# Nanobody design against a Verrucomicrobiota carrier domain

The target was a carrier domain-containing protein from an unclassified member of the Verrucomicrobiota, and the sequence used may be just one domain of it. The binder was a 112-residue nanobody (VHH).

Target sequence: MTNTAQRVRELAAEEFQVSANEVQPTSGPEDIKGWDSTAHMRLMARIEETFSVSLDIEEIVEMVTIQAIIDTIKAKIGKS

Starting nanobody: EVQLVESGGGLVQAGGSLRLSCVASGILLFLTKMAWYRQPPGNERDWVATIQGKRIKYADSVKGRFTVSRDNAKNTLYLQMNSLEPEDTATYYCWDENNKIWGQGTLVTVSS

Predicted structure:
């Protein structure tokens, strides 16, 4: 598991109020009960701060799994 | 405030197709457990399909004929209905499972 992936899992676990073991790359809102709109937007803000990236609404609405979040961050870090 | 507005209903011949839309405001659809229901005339509301994240489920009666999709940027849920039969005649509703909100419904009439 990459450093980015591990950090995303930790942040998601905190915001969704679940254990890190319950946060898998394939996990989406259908798998994690605490993953609602408020928690998602808090997670996005934490990601922007932690990784020093800026997320557009078009990117945010496509982050439907933990892996999608990780992939988006990696793409933005690679470009900036 | 959450609002759901369905559209796209109408009269169609058996074997035809229609696409219904449900435009949402006050929520992000991709984060919400959403469903399509239908209410045939004089009957109870029946479950048609559910979408949550990437998970989509269909009632056996519509599987293979109906397809749910979502346009996250437009915050719109779709129901593509193919191979329509007269028993598909109903008012179709979108349902926000998380907030327990119904849309106003859109009438689909399938003639033989």
């Amino acid at each position: 598991m990459t450093n980015t992936a591990q950090r995303v899992r930790e942040l998601a676990a905190e915001e969704f109020q679940v254990s890190a073991n319950e946060v898998q790359p394939t996990s989406g809102p259908e798998d994690i009960k605490g993953w609602d709109s408020t928690a998602h937007m808090r997670l996005m803000a934490r990601i922007e701060e932690t990784f020093s990236v800026s997320l557009d609404i078009e990117e945010i609405v496509e982050m439907v799994t933990i892996q999608a979040i990780i992939d988006t961050i990696k793409a933005k870090i690679g470009k900036s | 405030e959450v609002q759901l507005v369905e559209s796209g209903g109408g009269l169609v011949q058996a074997g035809g197709s229609l696409r219904l839309s449900c435009v949402a405001s006050g929520i992000l659809l991709f984060l919400t457990k959403m469903a399509w229901y239908r209410q045939p005339p004089g009957n109870e509301r029946d479950w048609v399909a559910t979408i949550q994240g990437k998970r989509i489920k269909y009632a056996d009666s519509v599987k293979g004929r109906f397809t749910v999709s979502r346009d996250n940027a437009k915050n719109t849920l779709y129901l593509q209905m193919n191979s329509l039969e007269p028993e598909d005649t109903a008012t179709y509703y979108c349902w926000d499972e998380n907030n327990k909100i119904w849309g106003q419904g859109t009438l689909v009439t399938v003639s033989s």

The site on the target combined a stretch of loop and helix from T26 to M41 with a second from I57 to T65. It offered acidic side chains (E30, D31, D36), polar ones (S37, H40) and nonpolar ones (P29, M41, V61, V64).

All structures and binding changes described here were predicted by computation, not observed in experiments. Each trial mutated the best nanobody so far, called the incumbent, and was compared with it. Residues are numbered sequentially along each chain rather than by an antibody scheme.

## Trial 1: L28->I + Q52->E

This trial swapped leucine for its isomer in CDR1 and put an acid in CDR2. The starting nanobody had no reliable docking position, so neither old residue had known contacts. The pair ranked worse and was discarded. The variant's position was just as uncertain, leaving no contacts to explain the result.

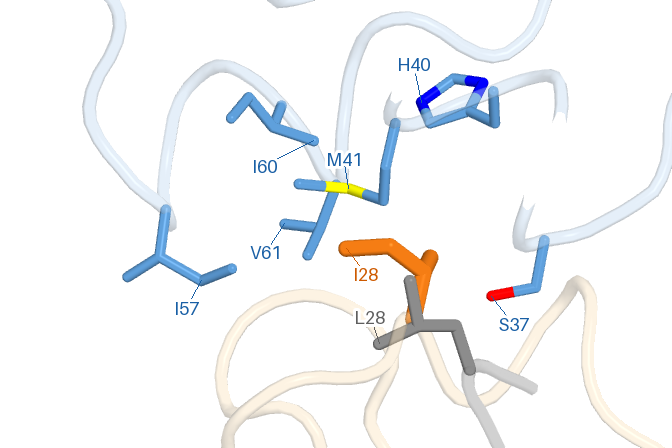
The L28->I mutation near target M41, I57 and V61, with the old side chain in gray, the new one in orange and target residues in blue. Throughout, dashed lines are the polar contacts of just the one model drawn; only those that persist from model to model count as bonds in the text.

## Trial 2: F30->Y

A hydroxyl was added to the ring of F30 in CDR1, whose partners were likewise unknown. The variant underperformed the starting design in silico. It could not be placed confidently either, so the cause remained open.

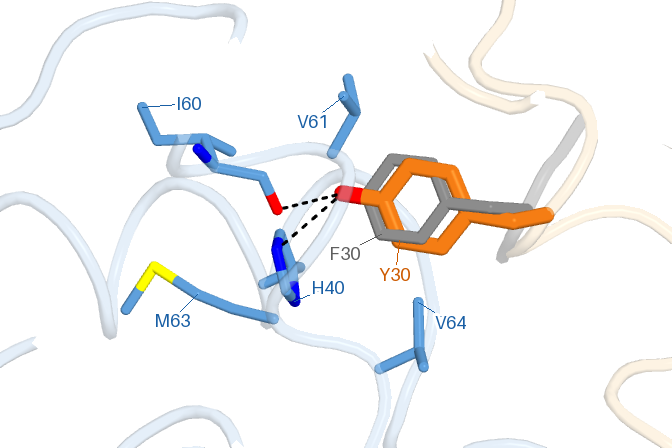
The F30->Y mutation with target H40, I60, V61, M63 and V64.

## Trial 3: L31->Y

Tyrosine replaced L31 of CDR1, which had no assignable contacts. This design ranked far better and became the incumbent.

A well-defined complex now emerged. Y31 lay against target P29, W35, D36, S37, H40 and M63. It hydrogen-bonded to H40 and to the backbone of I60 and M63, while its own backbone paired with that of S37. Tyrosine probably suited this spot because its ring could cover a broad surface while its hydroxyl reached polar partners, tying both stretches of the site together.

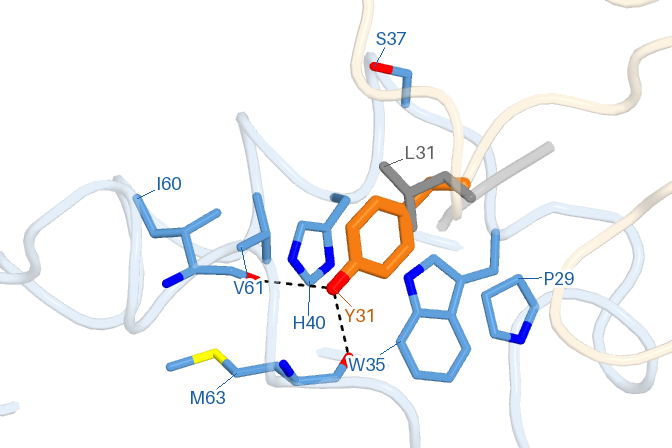
The L31->Y mutation among target P29, W35, S37, H40, I60 and M63.

## Trial 4: K54->Y

In CDR2, K54 only grazed target E30 and V64 before it was changed to tyrosine. The result ranked far worse, and lysine stayed. The model no longer settled on a binding mode. Although its contacts were slight, the lysine may have supplied a useful positive charge near the acidic E30.

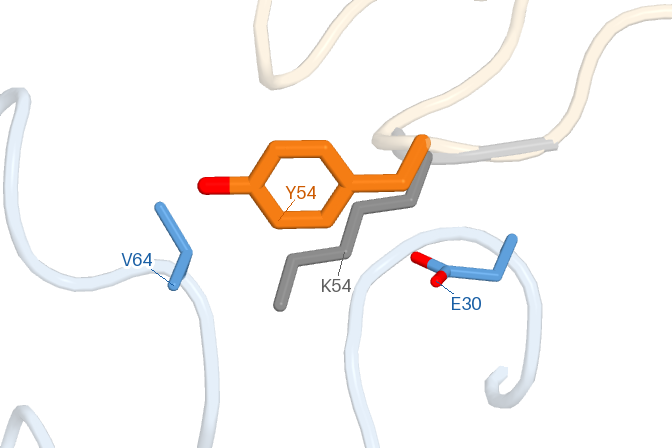
The K54->Y variant laid onto the incumbent's pose, beside target E30 and V64.

## Trial 5: F30->L

Binder F30, which rested on target P29 and V64, was reduced to leucine. In silico, the variant underperformed by a wide margin and was dropped. Its placement became unreliable, suggesting that a smaller, branched side chain could not cover those two nonpolar residues as the flat ring did.

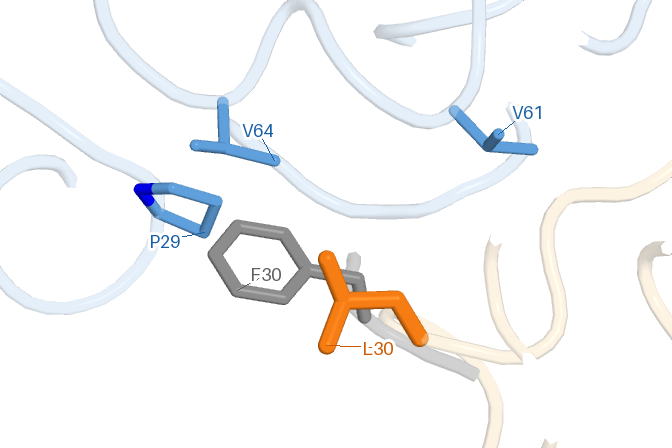
The F30->L mutation with target P29, V61 and V64.

## Trial 6: Y31->N

Asparagine took the place of Y31, the residue wedged among target P29, W35, H40 and their neighbors. The incumbent stood, as this variant ranked far worse. No dependable complex was predicted. Asparagine can form hydrogen bonds, but it was probably too short to reach the tyrosine's partners and too small to replace its packing.

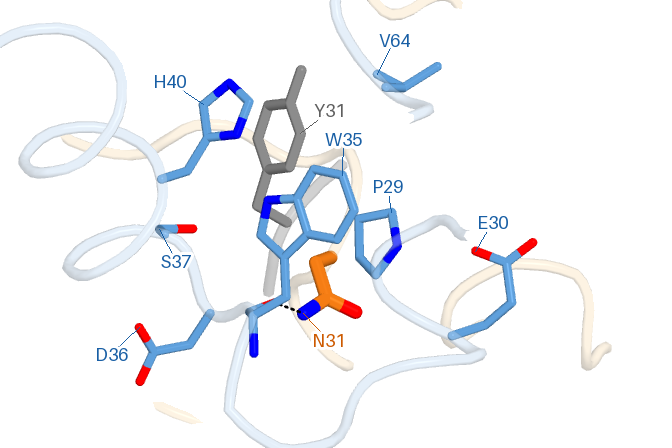
The Y31->N mutation with target P29, W35, D36, S37 and H40.

## Trial 7: G53->R

G53 in CDR2, which brushed target E30, was given an arginine side chain. The mutation ranked far worse and was not kept. The docking became uncertain even though a positive charge might seem to suit E30. The loop may have lacked room for a side chain, or needed glycine's backbone freedom.

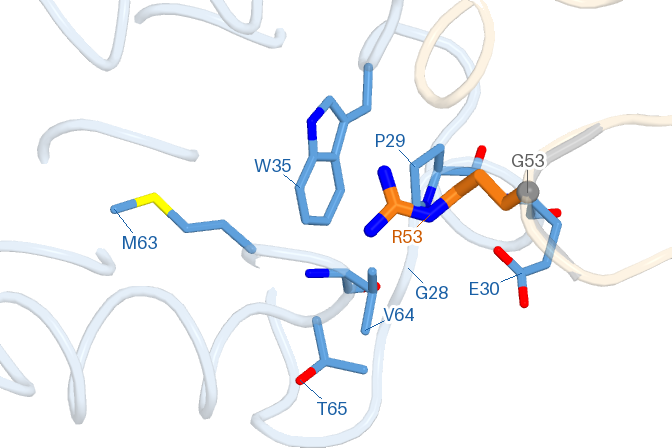
The G53->R variant laid onto the incumbent's pose, near target P29, E30 and V64.

## Trial 8: Q52->K + K54->R

Two CDR2 residues changed together: Q52, which leaned on target E30, and K54, which lightly touched E30 and V64. The combination greatly outperformed the incumbent in silico and replaced it.

K52 packed against target P29 and hydrogen-bonded to the backbone of P29, K33 and W35. R54 lay along target E30, formed salt bridges with E30 and D31, and hydrogen-bonded to the backbone of T26, while its own backbone bonded to E30. Binder Y31 gave up its packing on target M63. Long, positive side chains plausibly matched this patch of acids and backbone carbonyls, though the gain could not be divided between the two mutations.

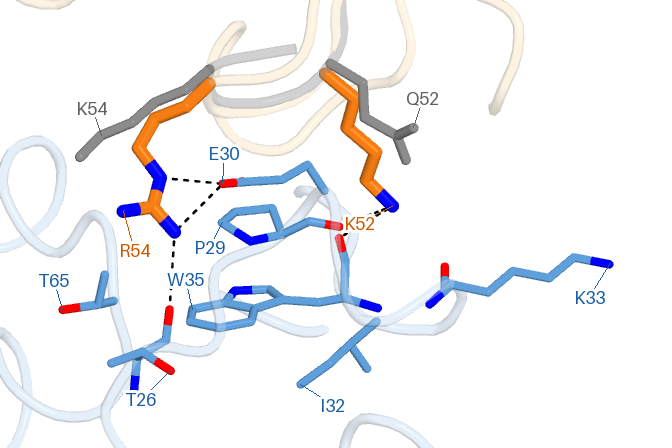
The Q52->K + K54->R mutations with target T26, P29, E30, K33 and W35.

## Trial 9: T32->N

T32 in CDR1, in marginal contact with target S37, became asparagine. The new design ranked better and took over as incumbent.

N32 hydrogen-bonded to the backbone of target S37, while the backbone bond between binder Y31 and S37 disappeared. The amide probably reached that partner more readily than threonine's hydroxyl could, but with one bond traded for another, the contacts only partly explained the gain.

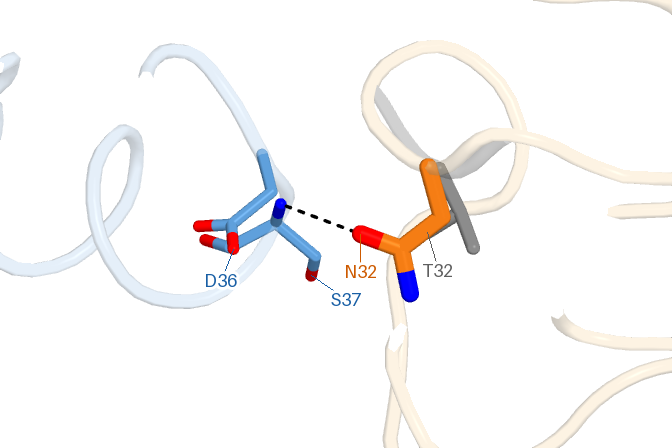
The T32->N mutation beside target D36 and S37.

## Trial 10: Y31->I

Isoleucine was tried in place of Y31, which packed on target P29, W35, D36, S37 and H40 and hydrogen-bonded to H40, I60 and M63. It underperformed in silico, so tyrosine was retained.

I31 kept the same packing partners but none of those hydrogen bonds. Its neighbors shifted too: binder L28 moved from target V61 to H40, F30 left P29 and met V61, N32 gained a bond to S37, and K52 lost its bond to the K33 backbone. Nonpolar bulk apparently held this incumbent in place, while tyrosine's reach and hydroxyl added something more.

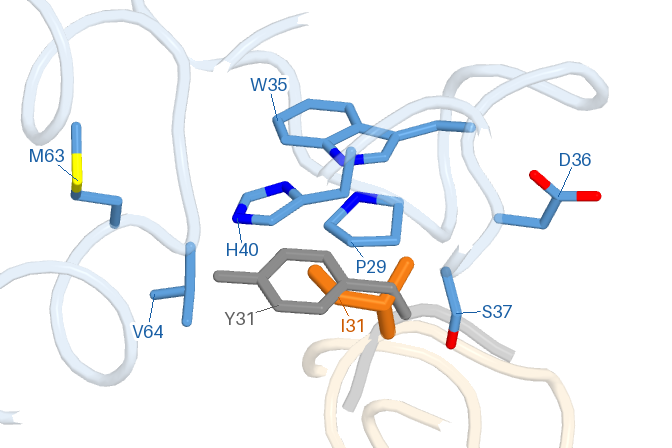
The Y31->I mutation among target P29, W35, D36, S37 and H40.

## Trial 11: R54->I

R54, with its salt bridges to target E30 and D31 and its bond to the T26 backbone, was exchanged for isoleucine. The ranking was far worse, and the mutation was rejected. The nanobody could no longer be positioned with confidence. As with tyrosine at this position, losing the positive charge beside the acids was a likely cause.

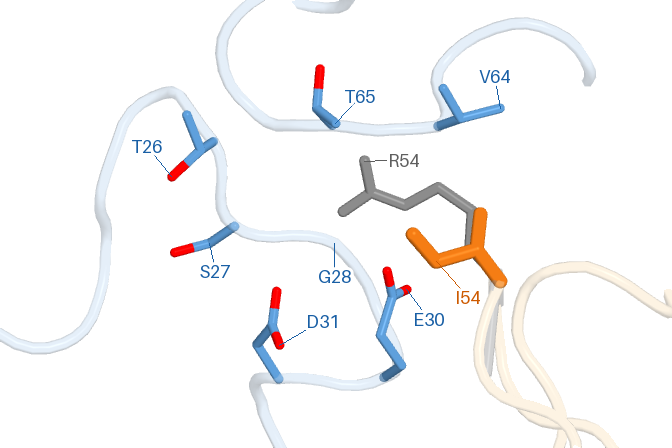
The R54->I variant laid onto the incumbent's pose, near target T26, E30 and D31.

## Trial 12: G53->D

Aspartate was introduced at G53, which by now skimmed both P29 and E30 of the target. This variant ranked far worse and was set aside. It had no trustworthy binding mode. Repulsion from E30 may have contributed, but arginine had also fared badly here, which pointed to space or loop shape more than charge.

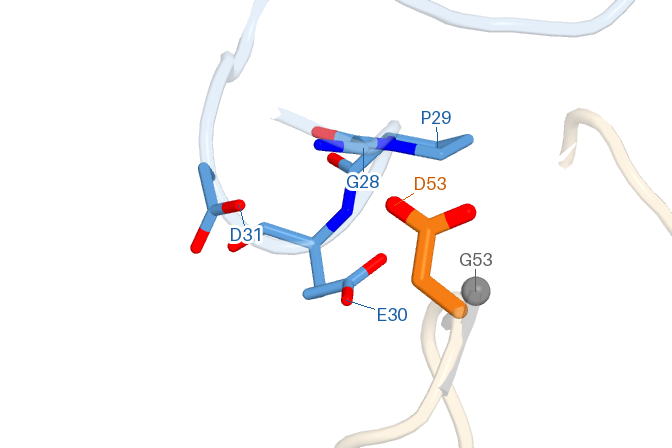
The G53->D variant laid onto the incumbent's pose, near target P29, E30 and D31.

## Trial 13: R54->F + N98->V

Phenylalanine replaced R54, the partner of target T26, E30 and D31, and valine replaced N98 in CDR3, which scarcely reached target D36. Together they underperformed heavily in silico, and neither was kept. The predicted complex lost its definition. The result fitted the other uncharged substitutions at position 54, although the share due to N98->V was unknown.

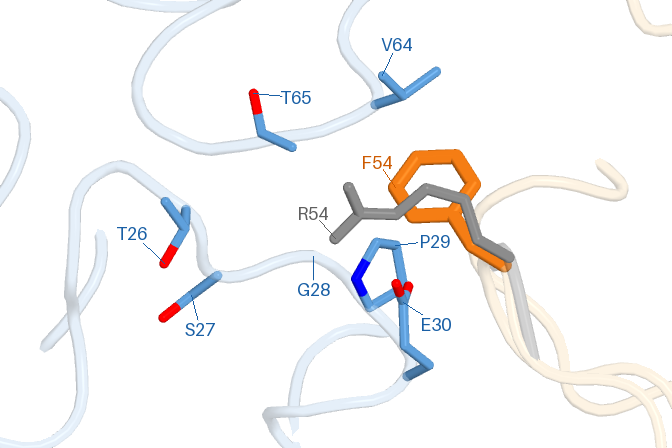
The R54->F mutation laid onto the incumbent's pose, near target T26, P29 and E30.

## Trial 14: I27->E + N32->I

Both CDR1 positions faced target S37: I27 packed on it and N32 hydrogen-bonded to its backbone. The double mutant ranked far worse, leaving the incumbent unchanged.

E27 and I32 each packed on S37, and binder Y31 regained its backbone bond there, but the N32 bond was gone. That loss, or a new acid in the vicinity of target D36, could have hurt. The modest contact changes did not account for so large a drop.

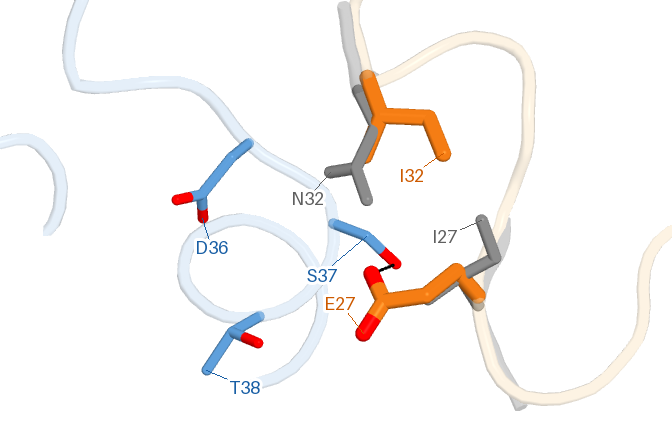
The I27->E + N32->I mutations with target D36, S37 and T38.

## Trial 15: L28->V + R55->T

Two side chains were shortened. L28 in CDR1 packed on target M41 and V61 and bonded to S37 through its backbone. R55 in CDR2 lay on target E30, bonded to its backbone and formed a salt bridge with D31. The pair ranked worse and was not carried forward.

V28 kept only the backbone bond and T55 only the packing on E30, while binder N32 picked up packing on S37. Both replacements seemed too short to reach the old partners, and threonine also lacked the charge. Either could have caused the decline.

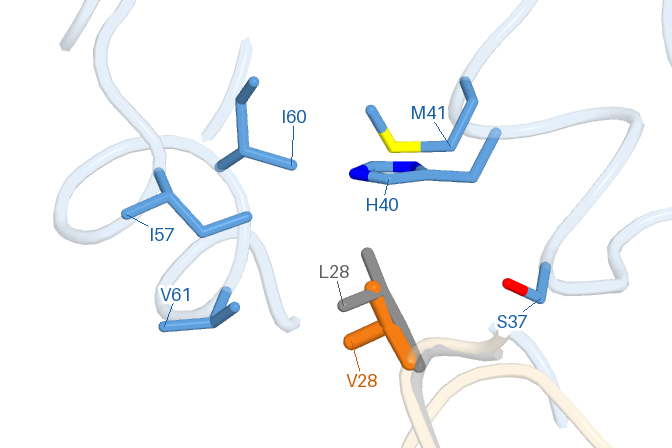
The L28->V mutation with target S37, M41 and V61.

## Trial 16: G53->N

Neutral asparagine was placed at G53, next to the target P29 and E30 that glycine touched only faintly. It underperformed sharply in silico, and glycine remained.

N53 packed on target P29 and E30 and hydrogen-bonded to E30 and the V64 backbone. Binder Y31 gained packing on target M63 and V64, but F30 lost both P29 and V64, and K52 lost its bond to the K33 backbone. The added side chain appeared to make its contacts by displacing more useful ones, consistent with a tight fit at position 53.

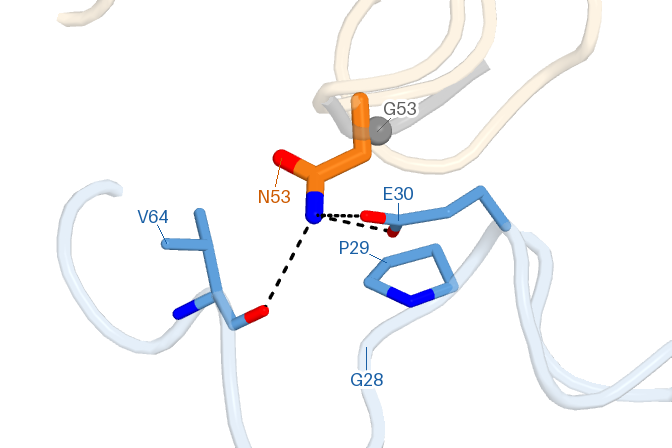
The G53->N mutation with target G28, P29, E30 and V64.

## The final design

The best design was the one from trial 9, carrying L31->Y + T32->N + Q52->K + K54->R. It ranked far better than the starting nanobody and had a confidently predicted interface.

Final nanobody: EVQLVESGGGLVQAGGSLRLSCVASGILLFYNKMAWYRQPPGNERDWVATIKGRRIKYADSVKGRFTVSRDNAKNTLYLQMNSLEPEDTATYYCWDENNKIWGQGTLVTVSS

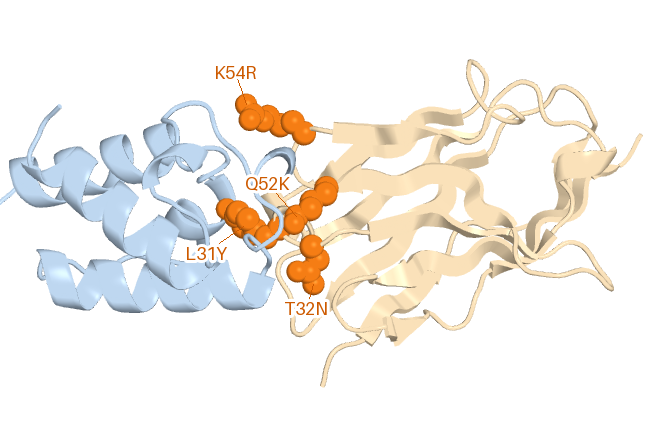
The whole final complex, with the target in pale blue, the binder in pale orange and the side chains that differ from the start as orange spheres.

## What this target wants from a binder

In CDR1, the predictions favored a tyrosine at position 31, packed among target P29, W35 and H40 and hydrogen-bonded to H40 and the I60 and M63 backbone. Beside it, they favored phenylalanine at 30 to cover target P29 and V64, and asparagine at 32 to bond with the S37 backbone. Binder L28 on target M41 and V61 and binder I27 on S37 completed this patch, though both were tested only in paired mutations.

In CDR2, the predictions favored long, positive side chains: K52 toward the target backbone at P29, K33 and W35, and R54 and R55 toward the acids E30 and D31. The evidence was firmest at position 54, since 52 and 55 were never changed alone.

The changes they disfavored most consistently were removing the charge at binder position 54, shrinking the aromatic residues at 30 or 31, and replacing G53, where positive, negative and neutral side chains all ranked far worse.